# Designing a minibinder for a cyclic nucleotide-binding protein

The target is a cyclic nucleotide-binding domain-containing protein from Cyanobacteriota, possibly just one of its domains.

Target sequence: MLTTVERLLFVRRVPIFKELRDDFIVRLASVMDELEFPTNYTIFQAGDEGRSLYIVVSGKVKVHIGNQQLAVFPKGESFGEMSVFDAQPRSASATTLEACECLELTQEQLYEAIDETPEIAVNIIGILSRRIRELNEKINAIAAKN

Starting binder: MKKEEFEKLIAEAEKAKNMEEIYKVFKKFFKEQGFSDEEIEEIFEIFSNVYGDKESFLAGLRKILEKDR

All structures and binding effects here are computed, not measured.

## The binder's third helix

Mutant 1. Are glutamine in place of binder Glu42 and arginine in place of Val50 together affinity-enhancing, affinity-reducing or neutral?

Result: Strongly affinity-reducing in the prediction, with no reliable pose. Glu42 forms salt bridges with target Arg12 and Arg13, which neutral glutamine cannot do. Val50 rests against target Asp22 and Asp23, where arginine may be too long despite its complementary charge. The starting design remains the current lead.

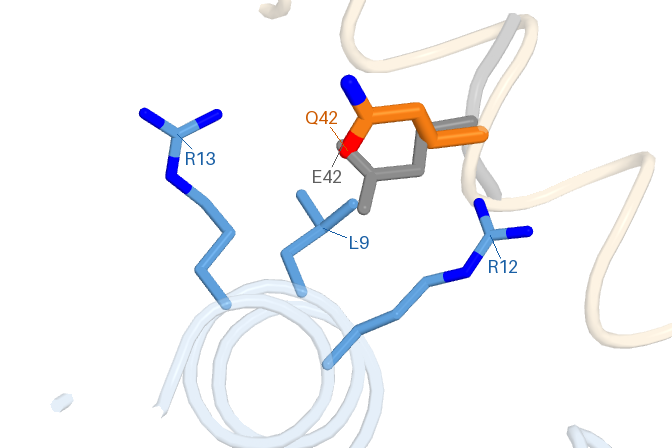
Glutamine in place of Glu42 near target Leu9, Arg12 and Arg13, with the old side chain gray, the new one orange and target residues blue. Dashes in these pictures mark polar contacts in a single prediction; a bond that most other predictions lack is treated as absent in the text.

Mutant 2. Would I regret ordering glutamine in place of binder Glu45, histidine in place of Ile46 and leucine in place of Ile64?

Result: Probably; predicted binding is far worse. No dependable pose emerges to explain why, but the substitutions remove Glu45's charge pairing with target Arg12 and put a polar ring where Ile46 meets target Arg12 and Asp22. Ile64 originally touches target Thr4.

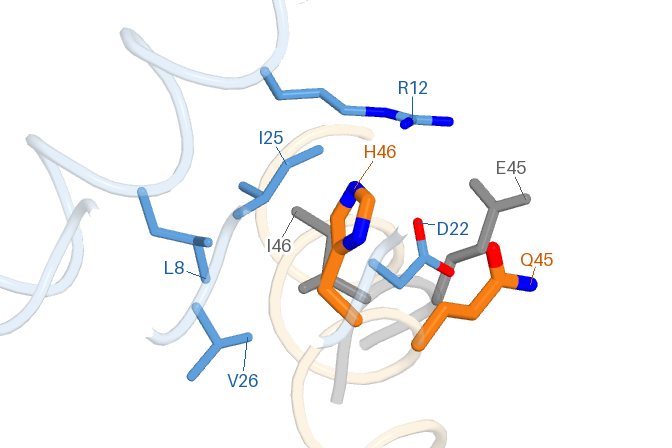
Histidine in place of Ile46 and glutamine in place of Glu45, near target Leu8, Arg12 and Asp22.

## Around the target's Val5 and Leu9

Mutant 3. Does the binder fit better with valine in place of Ile22, tyrosine in place of Phe35 and methionine in place of Leu61?

Result: Yes, predicted binding improves, and this becomes the current lead. Tyr35 keeps phenylalanine's contacts with target Val5, Glu6 and Leu9, while its hydroxyl allows a hydrogen bond to target Thr3. That is a plausible cause, though not an isolated one. Positions 22 and 61 make no steady target contact before or after.

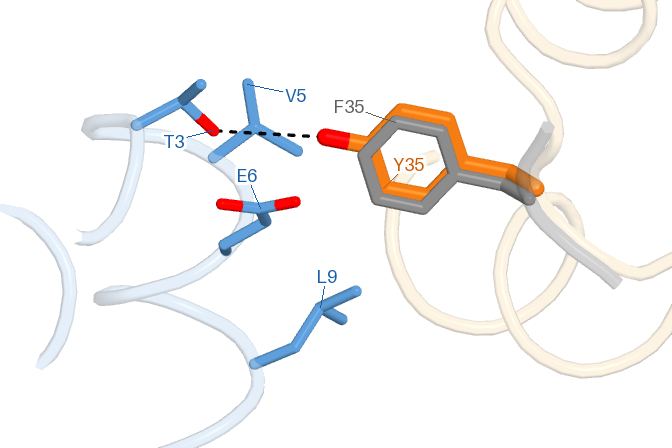
Tyrosine in place of Phe35 beside target Thr3, Val5, Glu6 and Leu9.

Mutant 4. What do methionine in place of binder Phe6, methionine in place of Ile43, leucine in place of Phe47 and tryptophan in place of Tyr51 do to binding?

Result: They strengthen predicted binding, and all four enter the current lead. Met6 newly reaches target Thr3 and Val5, Met43 keeps target Val5 and Leu9, and Leu47 adds target Val5 to the existing Leu8 contact. Trp51 rests on target Val26, which tyrosine only grazed. Binder Phe26 also reaches Val5, so fuller burial of that valine may outweigh the loss of Glu42's salt bridge to target Arg12.

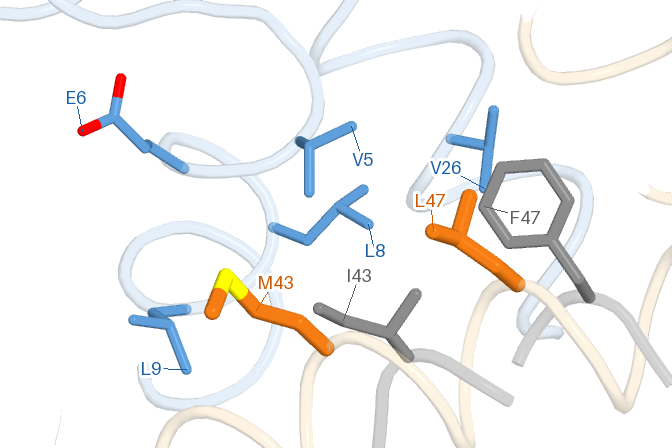
Methionine in place of Ile43 and leucine in place of Phe47, around target Val5, Leu8 and Leu9.

## The fourth helix and the tail

Mutant 5. How would you categorise methionine in place of binder Glu39, phenylalanine in place of Leu47, tyrosine in place of Ile64 and leucine in place of Asp68?

Result: Sharply affinity-reducing in the model, and the pose shifts. Met39 still touches target Leu9, and Tyr64 spreads onto target Leu8, Ala29 and Ser30 and bonds to the Thr4 backbone. However, Phe47 loses target Val5, and nonpolar Leu68 gives up aspartate's hydrogen bonds to the side chain and backbone of target Thr4. Those losses may dominate.

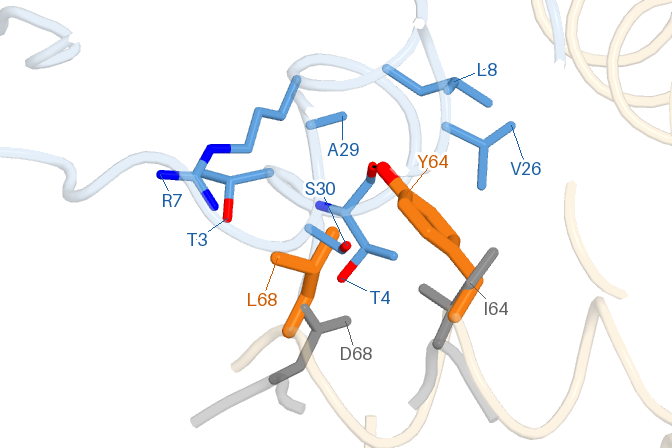
Tyrosine in place of Ile64 and leucine in place of Asp68, near target Thr4, Arg7, Leu8 and Ser30.

Mutant 6. Would I regret ordering asparagine in place of binder Met61 and serine in place of Asp68?

Result: Probably, as computed binding falls steeply. In the current lead, Met61 lies against target Val5 and Asp68 hydrogen-bonds to target Thr4. Both replacements merely brush the target, and binder Phe26 loses Val5 too. Asparagine seems too polar for its site and serine too short.

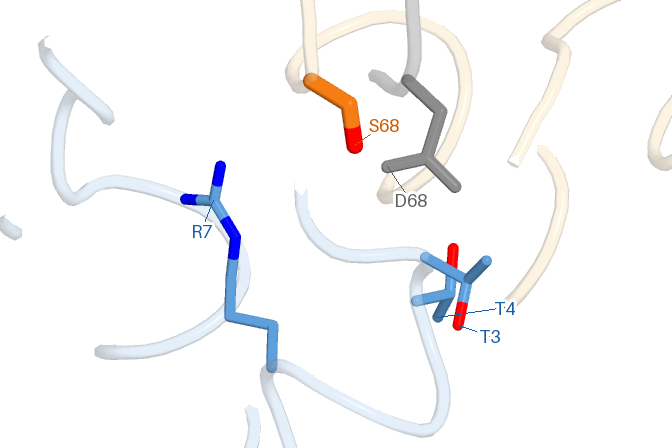
Serine in place of Asp68 near target Thr3, Thr4 and Arg7.

## The binder's N-terminus and periphery

Mutant 7. Do tyrosine in place of binder Met1 and phenylalanine in place of Val50 improve complementarity?

Result: No, predicted binding worsens greatly and the pose becomes uncertain. Met1 touches target Thr3 and Glu6, while Val50 sits against target Asp22 and Asp23. As in mutant 1, a larger residue at position 50 may not fit, but neither mutant tests it alone.

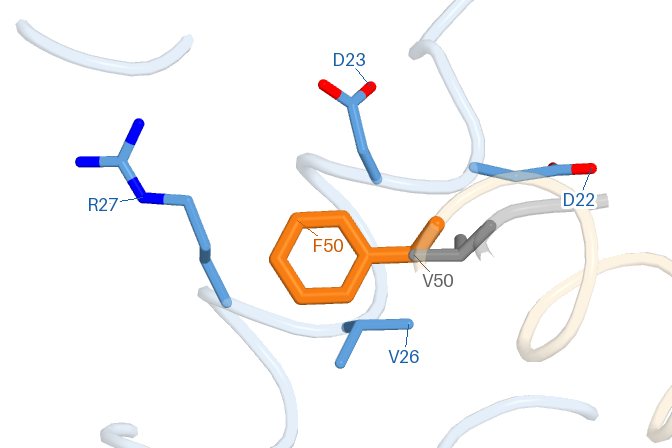
Phenylalanine in place of Val50 near target Asp22, Asp23, Val26 and Arg27.

Mutant 8. What happens to binding with glutamate in place of binder Lys24 and proline in place of Gly52?

Result: Predicted binding strengthens, and the current lead takes both substitutions. Neither position steadily contacts the target before or after, so the effect is probably indirect; proline may stiffen its loop. Elsewhere, binder Lys2 takes over from Met1 against target Thr3 and gains a salt bridge to target Glu6.

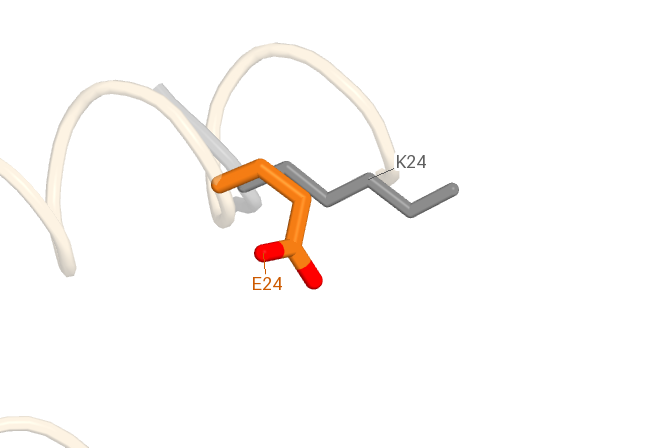
Glutamate in place of Lys24, with no target residue close enough to draw.

Mutant 9. Which category fits leucine in place of binder Lys2, aspartate in place of Glu39 and leucine in place of Ile64?

Result: Affinity-reducing, as modelled. Leu2 loses lysine's contacts with target Thr3 and Glu6, and binder Leu47 slips off target Val5. Leu64 still touches target Thr4. Asp39 gains a salt bridge to target Arg13 and Glu42 regains one to Arg12, apparently without making up the difference.

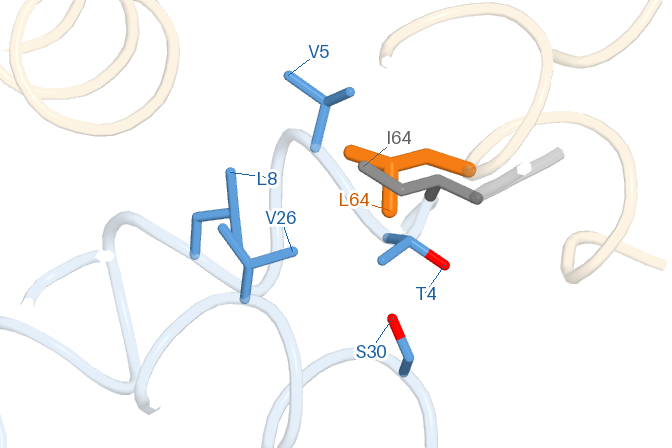
Leucine in place of Ile64 near target Thr4, Val5, Leu8 and Val26.

## The polar rim and the adjoining core

Mutant 10. Would I regret ordering serine in place of binder Tyr35, arginine in place of Glu45, threonine in place of Lys67 and glutamine in place of Asp68?

Result: Probably; binding is expected to be much weaker. Arg45 pairs with target Asp22, and Thr67 removes a positive charge near target Arg27, both seemingly helpful. But Ser35 loses tyrosine's contact with target Leu9 and its hydrogen bond, by now to Glu6. Gln68 keeps the bond to the side chain of target Thr4 but loses the backbone one.

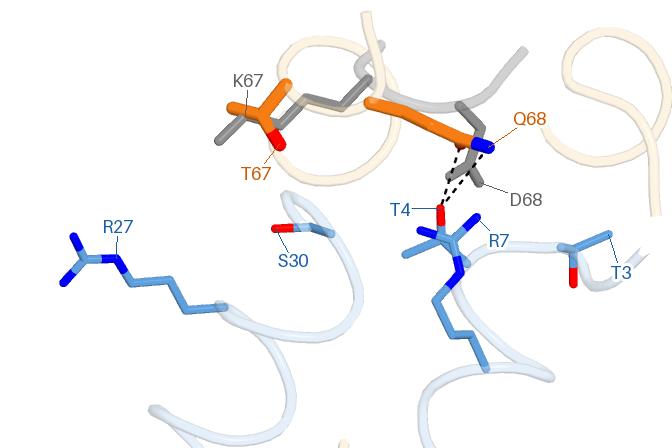
Glutamine in place of Asp68 and threonine in place of Lys67, near target Thr4, Arg27 and Ser30.

Mutant 11. Is the fit improved by tyrosine in place of binder Met43, tyrosine in place of Ile46, histidine in place of Val50 and asparagine in place of Asp68?

Result: No, computed binding is far poorer, with no trustworthy pose. Met43 covers target Val5 and Leu9, and Ile46 fits against target Leu8, Arg12 and Asp22. Rings here and at position 50 may crowd the interface, while Asn68 removes the charge beside target Thr4.

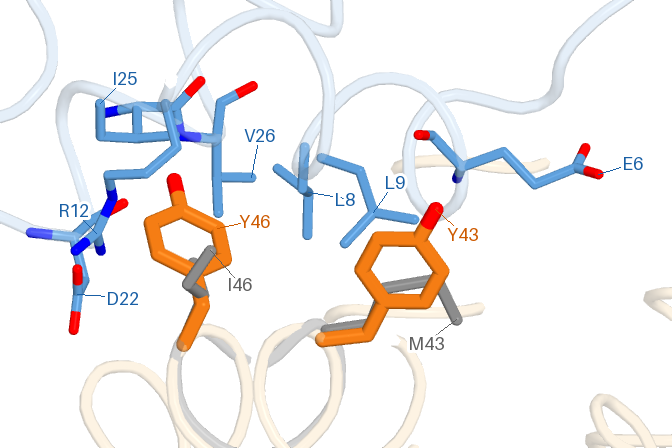
Tyrosines in place of Ile46 and Met43, laid onto the earlier design's pose near target Leu8, Leu9, Arg12 and Asp22.

Mutant 12. What do tryptophan in place of binder Phe26 and histidine in place of Asp68 do to binding?

Result: They markedly weaken predicted binding. Trp26 preserves the contact with target Val5, but His68 only skims target Thr3 and Thr4, without aspartate's hydrogen bonds. That loss is a likely contributor, as is binder Lys2 parting from target Glu6.

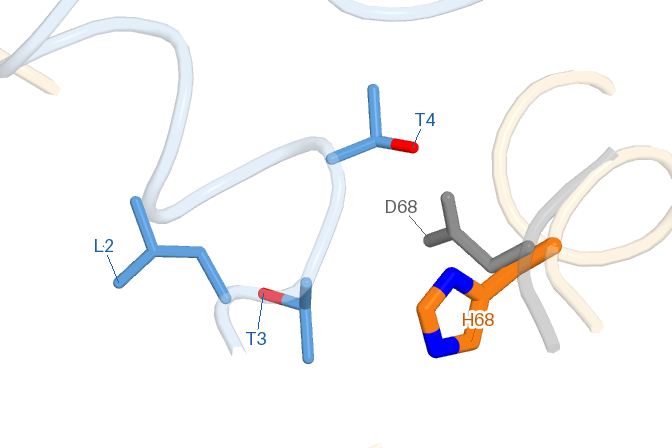
Histidine in place of Asp68 near target Leu2, Thr3 and Thr4.

Mutant 13. Are serine in place of binder Lys2, arginine in place of Lys3, leucine in place of Met6 and serine in place of Lys67 enhancing, reducing or neutral for affinity?

Result: Affinity-reducing in the prediction. Ser2 cannot form the salt bridge to target Glu6, and Leu6 loses target Thr3 and hardly reaches Val5. Position 3 stays clear of the target. Removing Lys67's charge from beside target Arg27 apparently does not compensate.

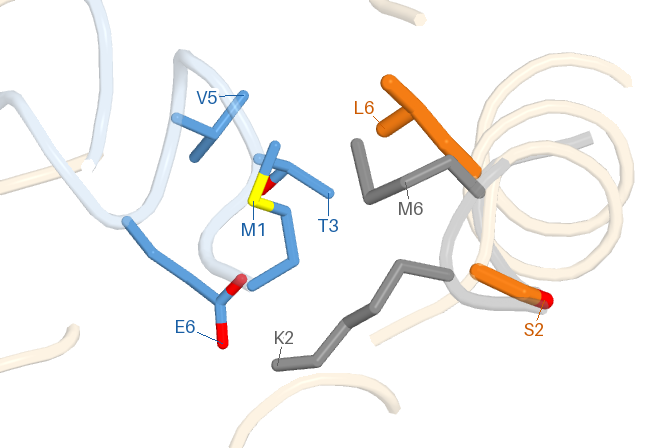
Serine in place of Lys2 and leucine in place of Met6, near target Thr3, Val5 and Glu6.

## The second and third helices

Mutant 14. Would I regret ordering tyrosine in place of binder Phe30 and phenylalanine in place of Glu39?

Result: Probably; modelled binding gets worse. Phe39 extends glutamate's contact with target Leu9 to Val5 and Glu6. Yet Tyr30 only grazes target Val5, perhaps because its hydroxyl suits that nonpolar spot poorly, and binder Lys2 loses target Thr3 and Glu6.

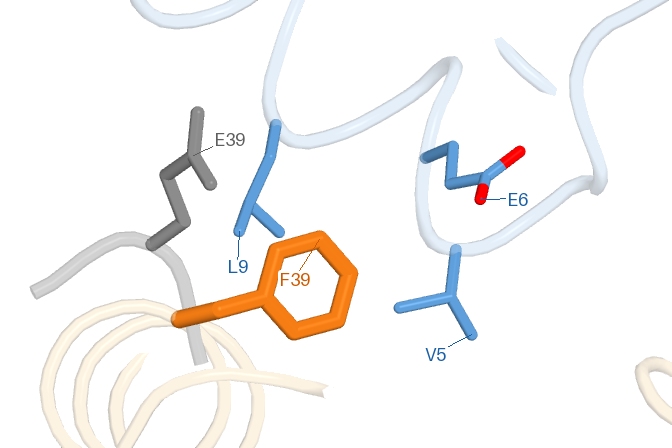
Phenylalanine in place of Glu39 beside target Val5, Glu6 and Leu9.

Mutant 15. Does complementarity improve with leucine in place of binder Phe26, phenylalanine in place of Met43 and aspartate in place of Ile46?

Result: No, predicted binding drops sharply and no pose is convincing. Phe26 and Met43 both enclose target Val5, so reshaping them may spoil that pocket. Asp46 would put a charge beside target Leu8 and the like-charged Asp22.

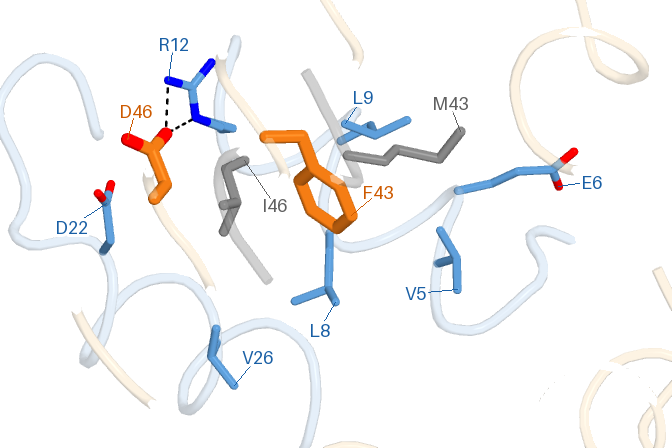
Aspartate in place of Ile46 and phenylalanine in place of Met43, near target Val5, Leu8, Arg12 and Asp22.

Mutant 16. How does binding respond to aspartate in place of binder Phe30, aspartate in place of Glu45 and glutamate in place of Asp68?

Result: It is predicted to weaken greatly. Glu68 retains the hydrogen bonds to target Thr4, and position 45 still just brushes target Asp22. Suspicion therefore falls mainly on Asp30, which abandons target Val5 and brings charge into a hydrophobic cluster. Binder Lys2 also loses its contacts.

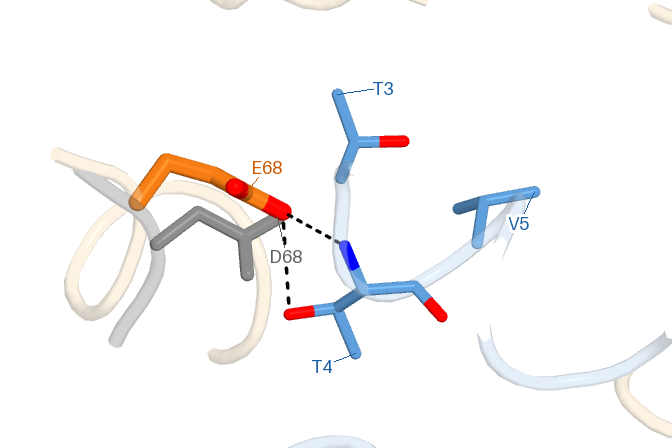
Glutamate in place of Asp68 near target Thr3, Thr4 and Val5.

## What this target wants

The best design is mutant 8, which also carries the substitutions of mutants 3 and 4. It has a confidently modelled interface and is predicted to bind far better than the start.

Final binder: MKKEEMEKLIAEAEKAKNMEEVYEVFKKFFKEQGYSDEEIEEMFEILSNVWPDKESFLAGMRKILEKDR

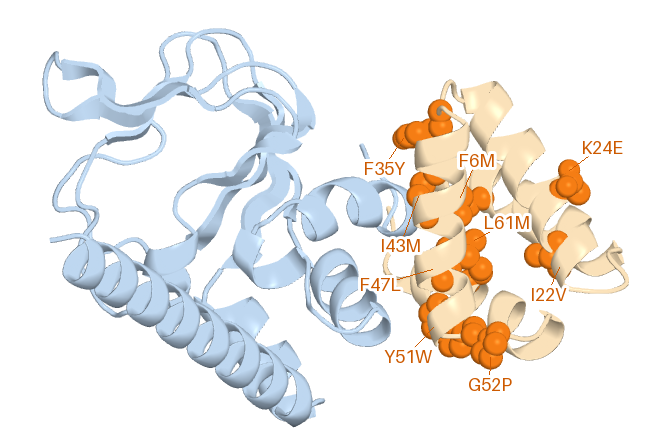
The final complex, with the target pale blue, the binder pale orange and side chains that differ from the start as orange spheres.

The predictions favor a hydrophobic pocket around target Val5, built from binder Met6, Phe26, Phe30, Met43, Leu47 and Met61, with Ile46 and Leu47 covering target Leu8. At the rim they favor a carboxylate at binder position 68 to hydrogen-bond with target Thr4, Tyr35 to cover target Leu9 and bond to Glu6, and Lys2 to pair with that same glutamate. Near target Asp22, they favor compact aliphatic side chains at binder positions 46 and 50, alongside Asn49's hydrogen bond.

The predictions disfavor polar residues in the Val5 pocket, rings at binder positions 43, 46 and 50, and neutral replacements for Asp68. Added salt bridges to target Arg12 or Arg13 do not appear to offset such losses. Because every mutant combines substitutions, each single-position preference remains an inference.